The target was a CoA-binding protein from Pseudomonadota.

Target sequence: MEVITDTALKSLLQHSRRIAIVGLSNNPDRASYRVALYLQQQGYQLMPVNPKLDEVLGLPCYPDLMHLPQQPDLVDIFRRAEDCLPIVEEAISLKIPAIWLQLGIQSASCRNAAEAAGLTYVEDRCIKIEHDRLCHQA

Starting minibinder sequence: DHDRDAVLHLLTFQADVSAAEGERRIAEAGSAEERAEFAMERLRDHLSEEQQRRLLRWIRAAMRRKQQ

Structure prediction before any mutation:
């Protein structure tokens, strides 16, 4: 898999509309909440996934990807690297086209599974930072 | 500042540091060495060696821009 280019990354962000966020916390002091708030303010339709929560950011929260009411364009994952593969495999089985592991998360097994399935795959980047860097230039 | 935001992201995701404490300790407090020590003490066990070097580069870059 090639290193994703800024052009491809920008295209992914500009064409995504529905984003599932796995591991979204209801604590405003956590990265997942702050990133989700940014994305909501940018107009994305968020679908929070956290089996411990019923609601976050005024949105229904779902226990896993299988229970989402609509297919996301991208799954954004805030989980420890060792916990990501089952989530990625679920996304592949649901034919979700893009996977994003957040900053600080790298996983060769997730990357290999996504590549084998032909999905767009990003790891070890903050989606908020990349969006702010790439998508605010008119 | 994207370098500062990356440091804050890691602290508030991996290290159980509140956003307010992270802002204070990385943006407002101390020397570059003190900020690096705060971050490394809390993050080193969550990061590879390459990610640790990147973290230090981000801290130094953010400090230079703030001072000037």
């Amino acid at each position: 898999m090639e290193v994703i280019t800024d052009t491809a990354l920008k295209s992914l962000l500009q064409h995504s509309r529905r984003i599932a966020i796995v591991g979204l916390s209801n604590n405003p002091d956590r990265a997942s909440y702050r990133v989700a708030l940014y994305l909501q303010q940018q107009g994305y339709q968020l679908m929070p996934v956290n089996p411990k929560l019923d609601e976050v950011l005024g949105l229904p929260c779902y226990p896993d990807l299988m229970h989402l009411p609509q297919q996301p364009d991208l799954v954004d994952i805030f989980r420890r690297a060792e916990d990501c593969l089952p989530i990625v495999e679920e996304a592949i089985s649901l034919k979700i086209p893009a996977i994003w592991l957040q900053l600080g998360i790298q996983s060769a097994s997730c990357r290999n599974a996504a590549e084998a399935a032909g999905l767009t795959y990003v790891e070890d980047r903050c989606i908020k930072i990349e969006h702010d860097r790439l998508c605010h230039q008119a | 500042d994207h370098d500062r935001d990356a440091v804050l992201h890691l602290l508030t995701f991996q290290a159980d540091v509140s956003a307010a404490e992270g802002e204070r300790r990385i943006a407002e407090a101390g020397s570059a060495e003190e900020r690096a020590e705060f971050a490394m003490e809390r993050l080193r066990d969550h990061l590879s060696e390459e990610q640790q070097r990147r973290l230090l580069r981000w801290i130094r870059a953010a400090m230079r821009r703030k001072q000037q």

All structures and binding effects described here were predicted by computation, and none was measured experimentally.

The first candidate carried Thr12→Ser in the binder's first helix. Thr12 had packed against the target's Arg30 and Ala31 and hydrogen-bonded to the backbone of Ala31. Predicted affinity was far lower than that of the starting design, which remained the running best. No reliable binding mode emerged. Serine keeps the hydroxyl but lacks threonine's methyl group, which probably helped seat the side chain against this stretch of the target.

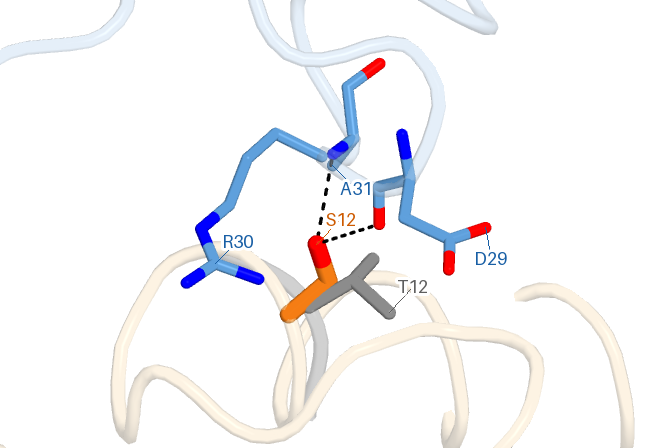
Thr12→Ser beside the target's Asp29, Arg30 and Ala31, with the old side chain in gray, the new one in orange and target residues in blue. Dashes in these pictures mark polar contacts in a single prediction; only those that persist from model to model count as bonds in the text.

Ala6→Phe enlarged a residue of the same helix that had only grazed the target's Leu103 and Ile129. Predicted affinity fell sharply, and the binder could not be placed with confidence. Although both neighbors are hydrophobic, the space beside them may have been too narrow for an aromatic ring.

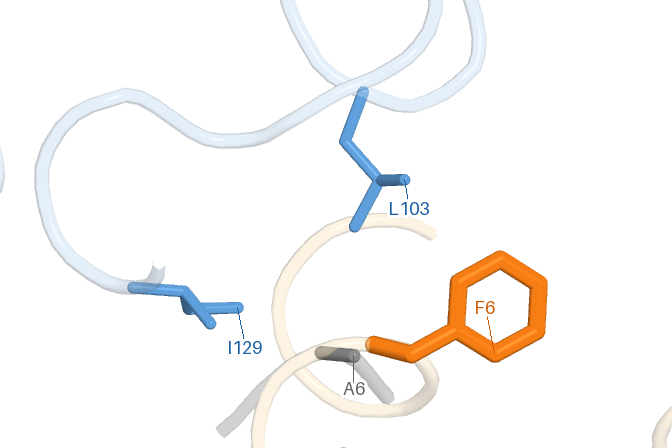
Ala6→Phe with the target's Leu103 and Ile129.

Gln14→Leu altered a first-helix residue in marginal contact with the target's Leu103, Gly104 and Ile105. This candidate had a much lower predicted affinity and no well-defined bound structure. Such light contacts explained little, though an amide may suit the backbone around Gly104 better than a hydrocarbon does.

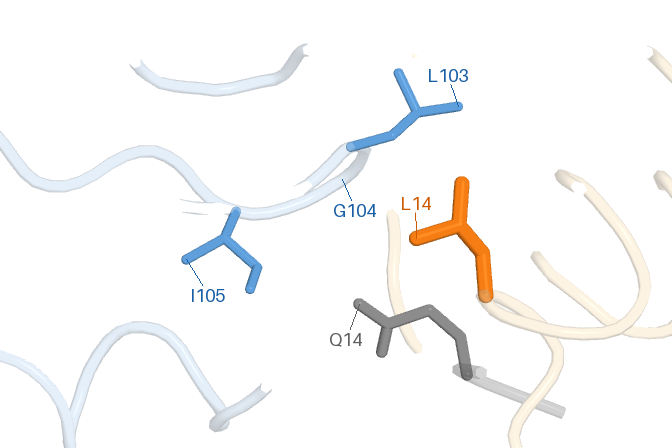
Gln14→Leu, laid onto the earlier design's pose, with the target's Leu103, Gly104 and Ile105.

Asp5→Ile replaced an acidic residue early in the first helix, which had formed a salt bridge with the target's Lys128 and rested against Ile129. The result was a steep drop in predicted affinity. The complex became uncertain, perhaps because isoleucine offers the lysine no opposite charge, and because side chains branched at the β-carbon fit helices relatively poorly.

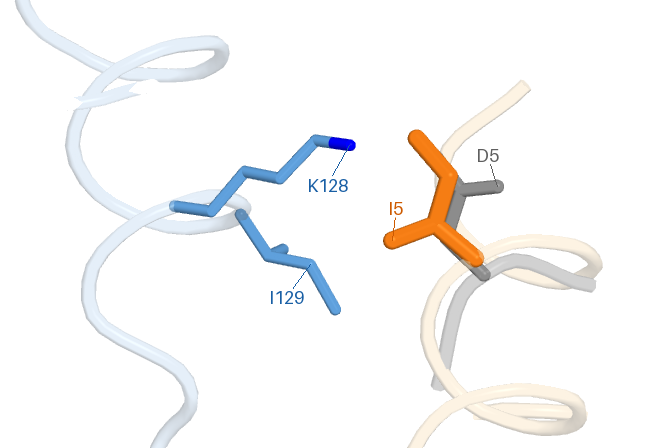
Asp5→Ile with the target's Lys128 and Ile129.

The next candidate carried Phe13→Trp. In the binder's first helix, Phe13 had lain against the target's Phe78, Arg79 and Ile105. Predicted affinity was far lower, and no trustworthy arrangement of the chains was found. Tryptophan retains aromatic character, so the likely difficulty was fitting its larger ring system into a site that accommodated a phenyl group.

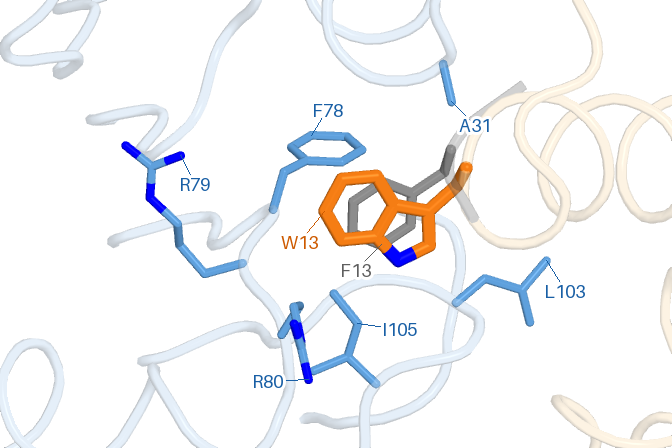
Phe13→Trp among the target's Ala31, Phe78, Arg79, Arg80, Leu103 and Ile105.

Asp5→Val returned to the aspartate that paired with the target's Lys128 and touched Ile129. Predicted affinity again dropped steeply, with the binder's position left unresolved. Valine is smaller than isoleucine but equally uncharged and β-branched, suggesting that those shared properties mattered more than size.

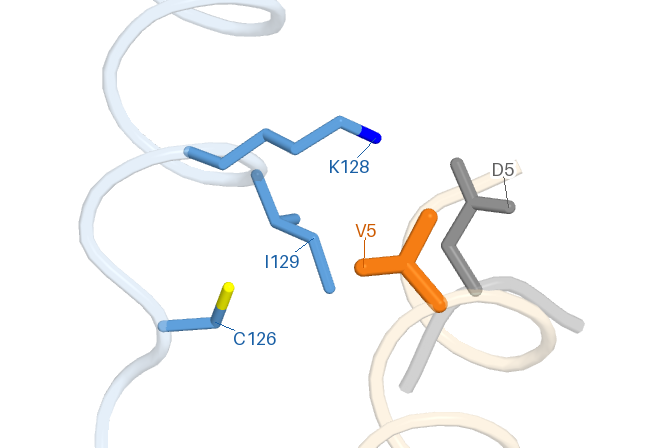
Asp5→Val, laid onto the earlier design's pose, with the target's Cys126, Lys128 and Ile129.

Val17→Gln lay in the loop after the binder's first helix, where valine had brushed the target's Asp29 and Arg30. The replacement greatly lowered predicted affinity and yielded no dependable model of the complex. Given how little valine touched, a longer side chain may have acted by disturbing the loop's shape.

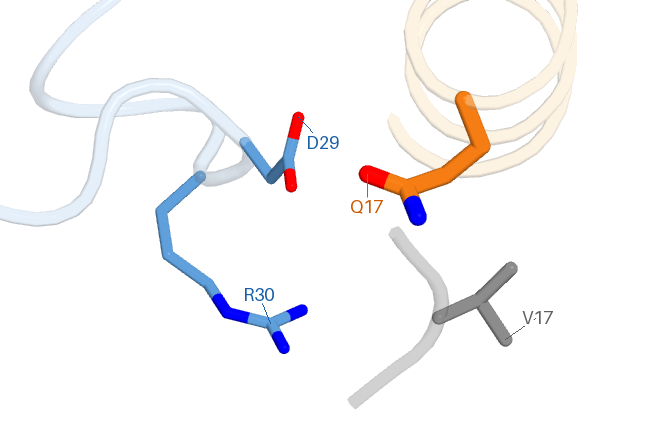
Val17→Gln, laid onto the earlier design's pose, with the target's Asp29 and Arg30.

Val17→Leu kept that position, at the fringe of the target's Asp29 and Arg30, hydrophobic. Predicted affinity was far below that of the running best. The backbone of Leu17 hydrogen-bonded to Arg30, but the binder's Thr12 lost its packing against the target's Ala31. Together with the glutamine result, this suggested that the loop needed valine's compact shape, and that a longer residue could unsettle neighboring contacts.

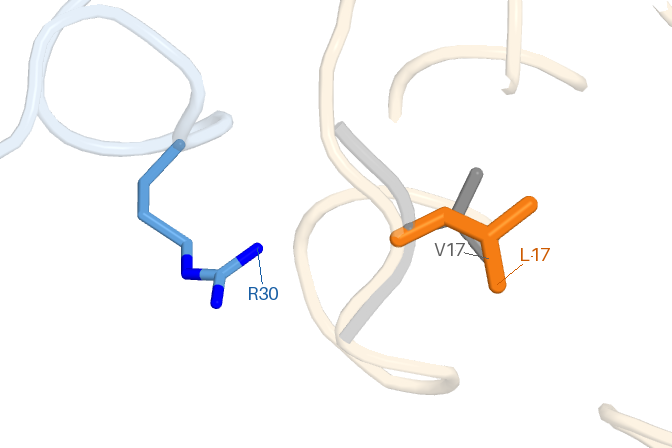
Val17→Leu with the target's Arg30.

Phe13→Leu put an aliphatic side chain in place of the ring that met the target's Phe78, Arg79 and Ile105. A large loss of predicted affinity followed, and the docking was unreliable. With tryptophan also disfavored, the site appeared to select for the size and flat shape of phenylalanine, beyond hydrophobicity alone.

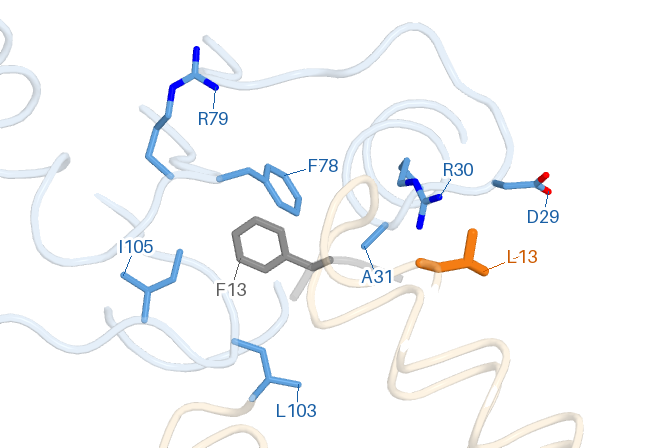
Phe13→Leu, laid onto the earlier design's pose, with the target's Asp29, Arg30, Ala31, Phe78, Arg79, Leu103 and Ile105.

Trp58→Met changed a residue of the binder's fourth helix that had packed against the target's Leu103. Predicted affinity was lower, though the decline was milder than the preceding ones. Met58 made no lasting contact with the target, while the binder's Gln14 gained a hydrogen bond to the backbone of the target's Gly104. That bond apparently did not make up for losing the broad indole surface over Leu103.

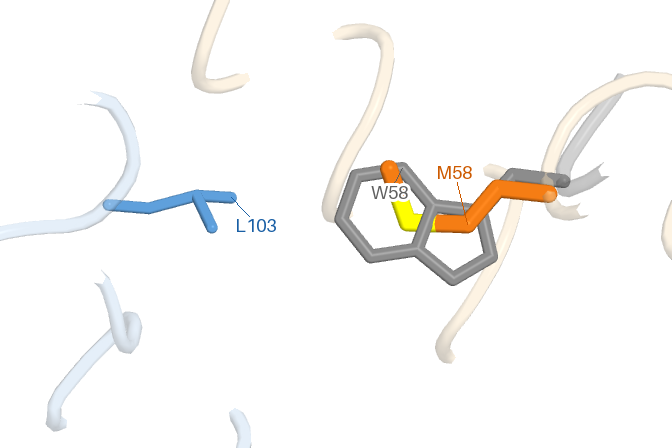
Trp58→Met with the target's Leu103.

Ala15→Ser added a hydroxyl in the loop following the binder's first helix, at a residue with no persistent target contact. Predicted affinity was higher, and this candidate became the running best, so Ser15 was carried forward. Ser15 hydrogen-bonded through its backbone to the target's Arg30. Because the bond involved the main chain, serine probably helped indirectly, by favoring a loop conformation that presented the backbone to the arginine.

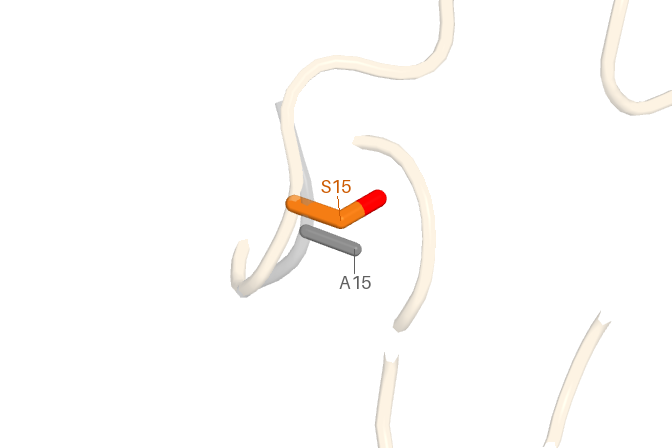
Ala15→Ser, with no target residue close enough to be drawn.

On the Ser15 background, Phe13→Asn introduced a small polar residue where the ring had contacted the target's Phe78, Arg79 and Ile105. Predicted affinity was much lower, and no convincing complex was obtained. Asparagine presumably could neither fill the site nor match its nonpolar surfaces, consistent with the close fit inferred from tryptophan and leucine.

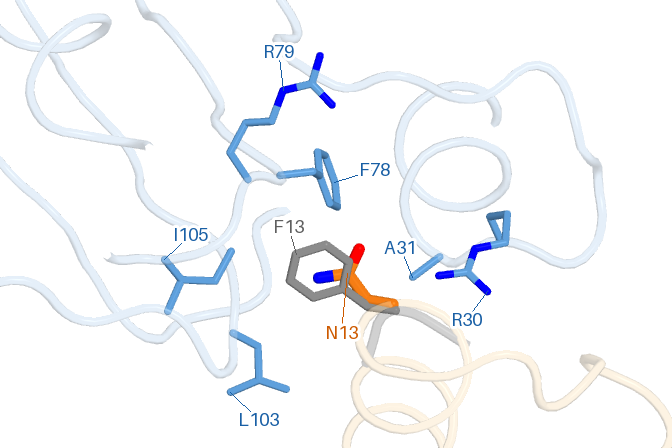
Phe13→Asn among the target's Arg30, Ala31, Phe78, Arg79, Leu103 and Ile105.

Gln51→Phe replaced a fourth-helix residue that had hydrogen-bonded to the target's Gln106 and Asp124. Predicted affinity fell far below that of the running best, and the binding mode became ambiguous. A phenyl ring cannot reproduce those bonds and would probably have left both polar partners facing a bulky, nonpolar surface.

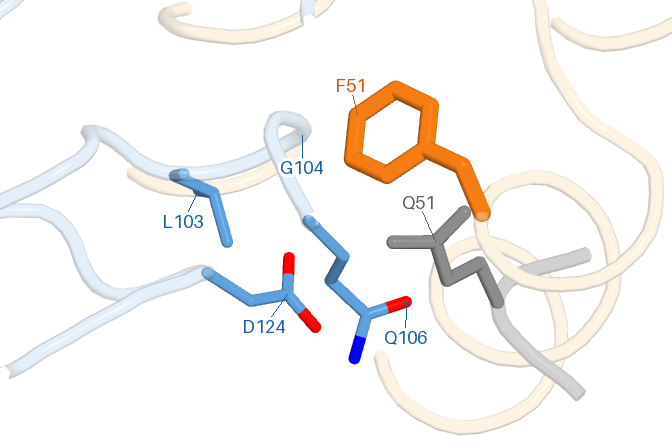
Gln51→Phe with the target's Leu103, Gly104, Gln106 and Asp124.

Thr12→Ser was then tested in the presence of Ser15. Here Thr12 had packed against the target's Arg30 and Ala31, bonded to the Ala31 backbone, and hydrogen-bonded to Arg30 through its own backbone. Once more, predicted affinity was far lower. Ser12 kept its contacts with Arg30 and a hydrogen bond to the Ala31 backbone, but lost both the packing on Ala31 and the backbone-to-backbone bond with it. The binder's Ala19 gained a main-chain bond with the target's Asp29, evidently too little to compensate. These losses supported the idea that threonine's methyl group held the helix close to Ala31.

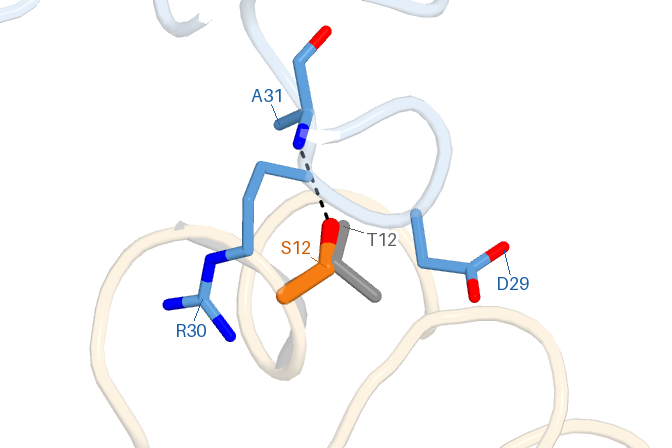
Thr12→Ser on the Ser15 background, with the target's Asp29, Arg30 and Ala31.

Gln14→Leu was likewise repeated on the running best, in which the glutamine only skimmed the target's Gly104. Predicted affinity decreased greatly, leaving the binder without a credible placement. The contacts again gave no clear explanation, although the bond to Gly104 seen in the Trp58→Met candidate hinted at a role for the amide.

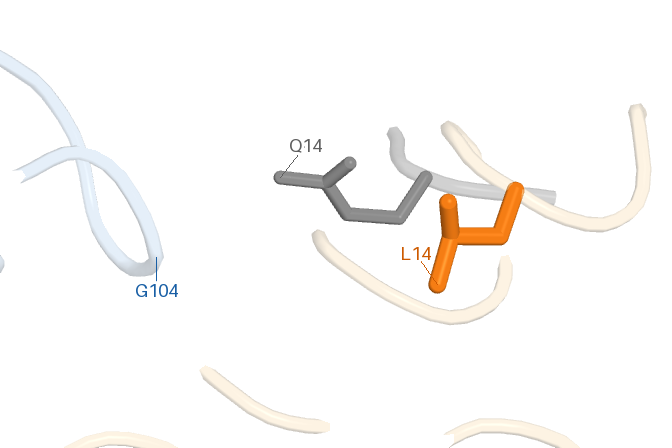
Gln14→Leu on the Ser15 background, laid onto the earlier design's pose, with the target's Gly104.

Arg35→Phe exchanged a charged residue for an aromatic one in the binder's third helix, where the arginine had made no sustained contact with the target. Predicted affinity rose, and the candidate became the new running best. Phe35 also stayed clear of the target, but the binder's second helix gained contacts. Its Ala19 packed against the target's Asp29 and formed a backbone-to-backbone hydrogen bond with it, and its Glu23 formed a salt bridge with the target's Arg34. The effect was presumably indirect, perhaps arising from altered packing within the binder or from freeing Glu23 of a competing positive charge.

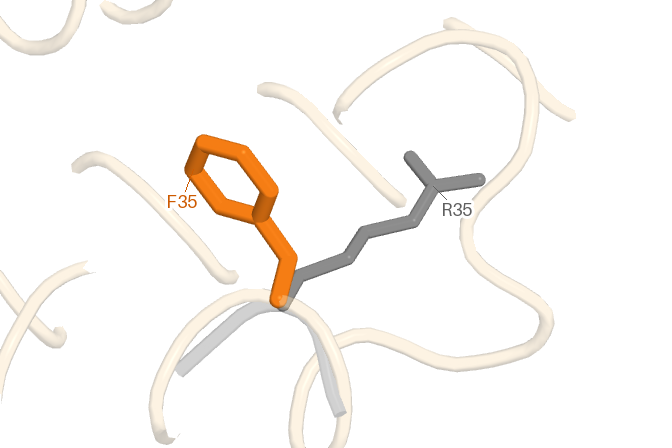
Arg35→Phe, with no target residue close enough to be drawn.

The best design overall therefore combined Ala15→Ser and Arg35→Phe. Its predicted affinity was far higher than that of the starting design, and its interface was modelled with confidence.

Final sequence: DHDRDAVLHLLTFQSDVSAAEGERRIAEAGSAEEFAEFAMERLRDHLSEEQQRRLLRWIRAAMRRKQQ

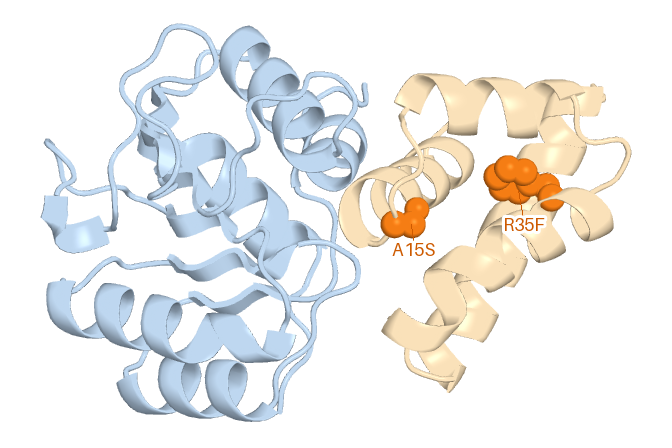
The whole final complex, with the target in pale blue, the binder in pale orange and the side chains that differ from the start as orange spheres.

Overall, the predictions favored a binder whose first helix fitted the target closely. They called for threonine at position 12 against the target's Arg30 and Ala31, phenylalanine at 13 against Phe78, Arg79 and Ile105, a small residue at 6 and glutamine at 14. Aspartate was preferred at 5, although in the final model it only packed against the target's Ile129, which left the importance of its salt bridge uncertain. The binder's His2, His9 and Leu10 also supported the interface but were never varied.

In the fourth helix, the predictions favored a hydrogen-bonding side chain at 51 facing the target's Gln106 and Asp124, and a broad aromatic one at 58 over Leu103. The binder's Arg54, also untested, paired with Asp124. Along the target's Asp29, Arg30 and Arg34, the preferred arrangement used backbone hydrogen bonds from the binder's Ser15, Val17 and Ala19 and a salt bridge from Glu23, apparently aided from a distance by Phe35. The predictions argued against adding bulk at binder positions 6 and 17, resizing the side chains at 12, 13 and 58, and making 5, 14 or 51 hydrophobic. Both gains in predicted affinity came instead from positions that had not been in steady contact with the target.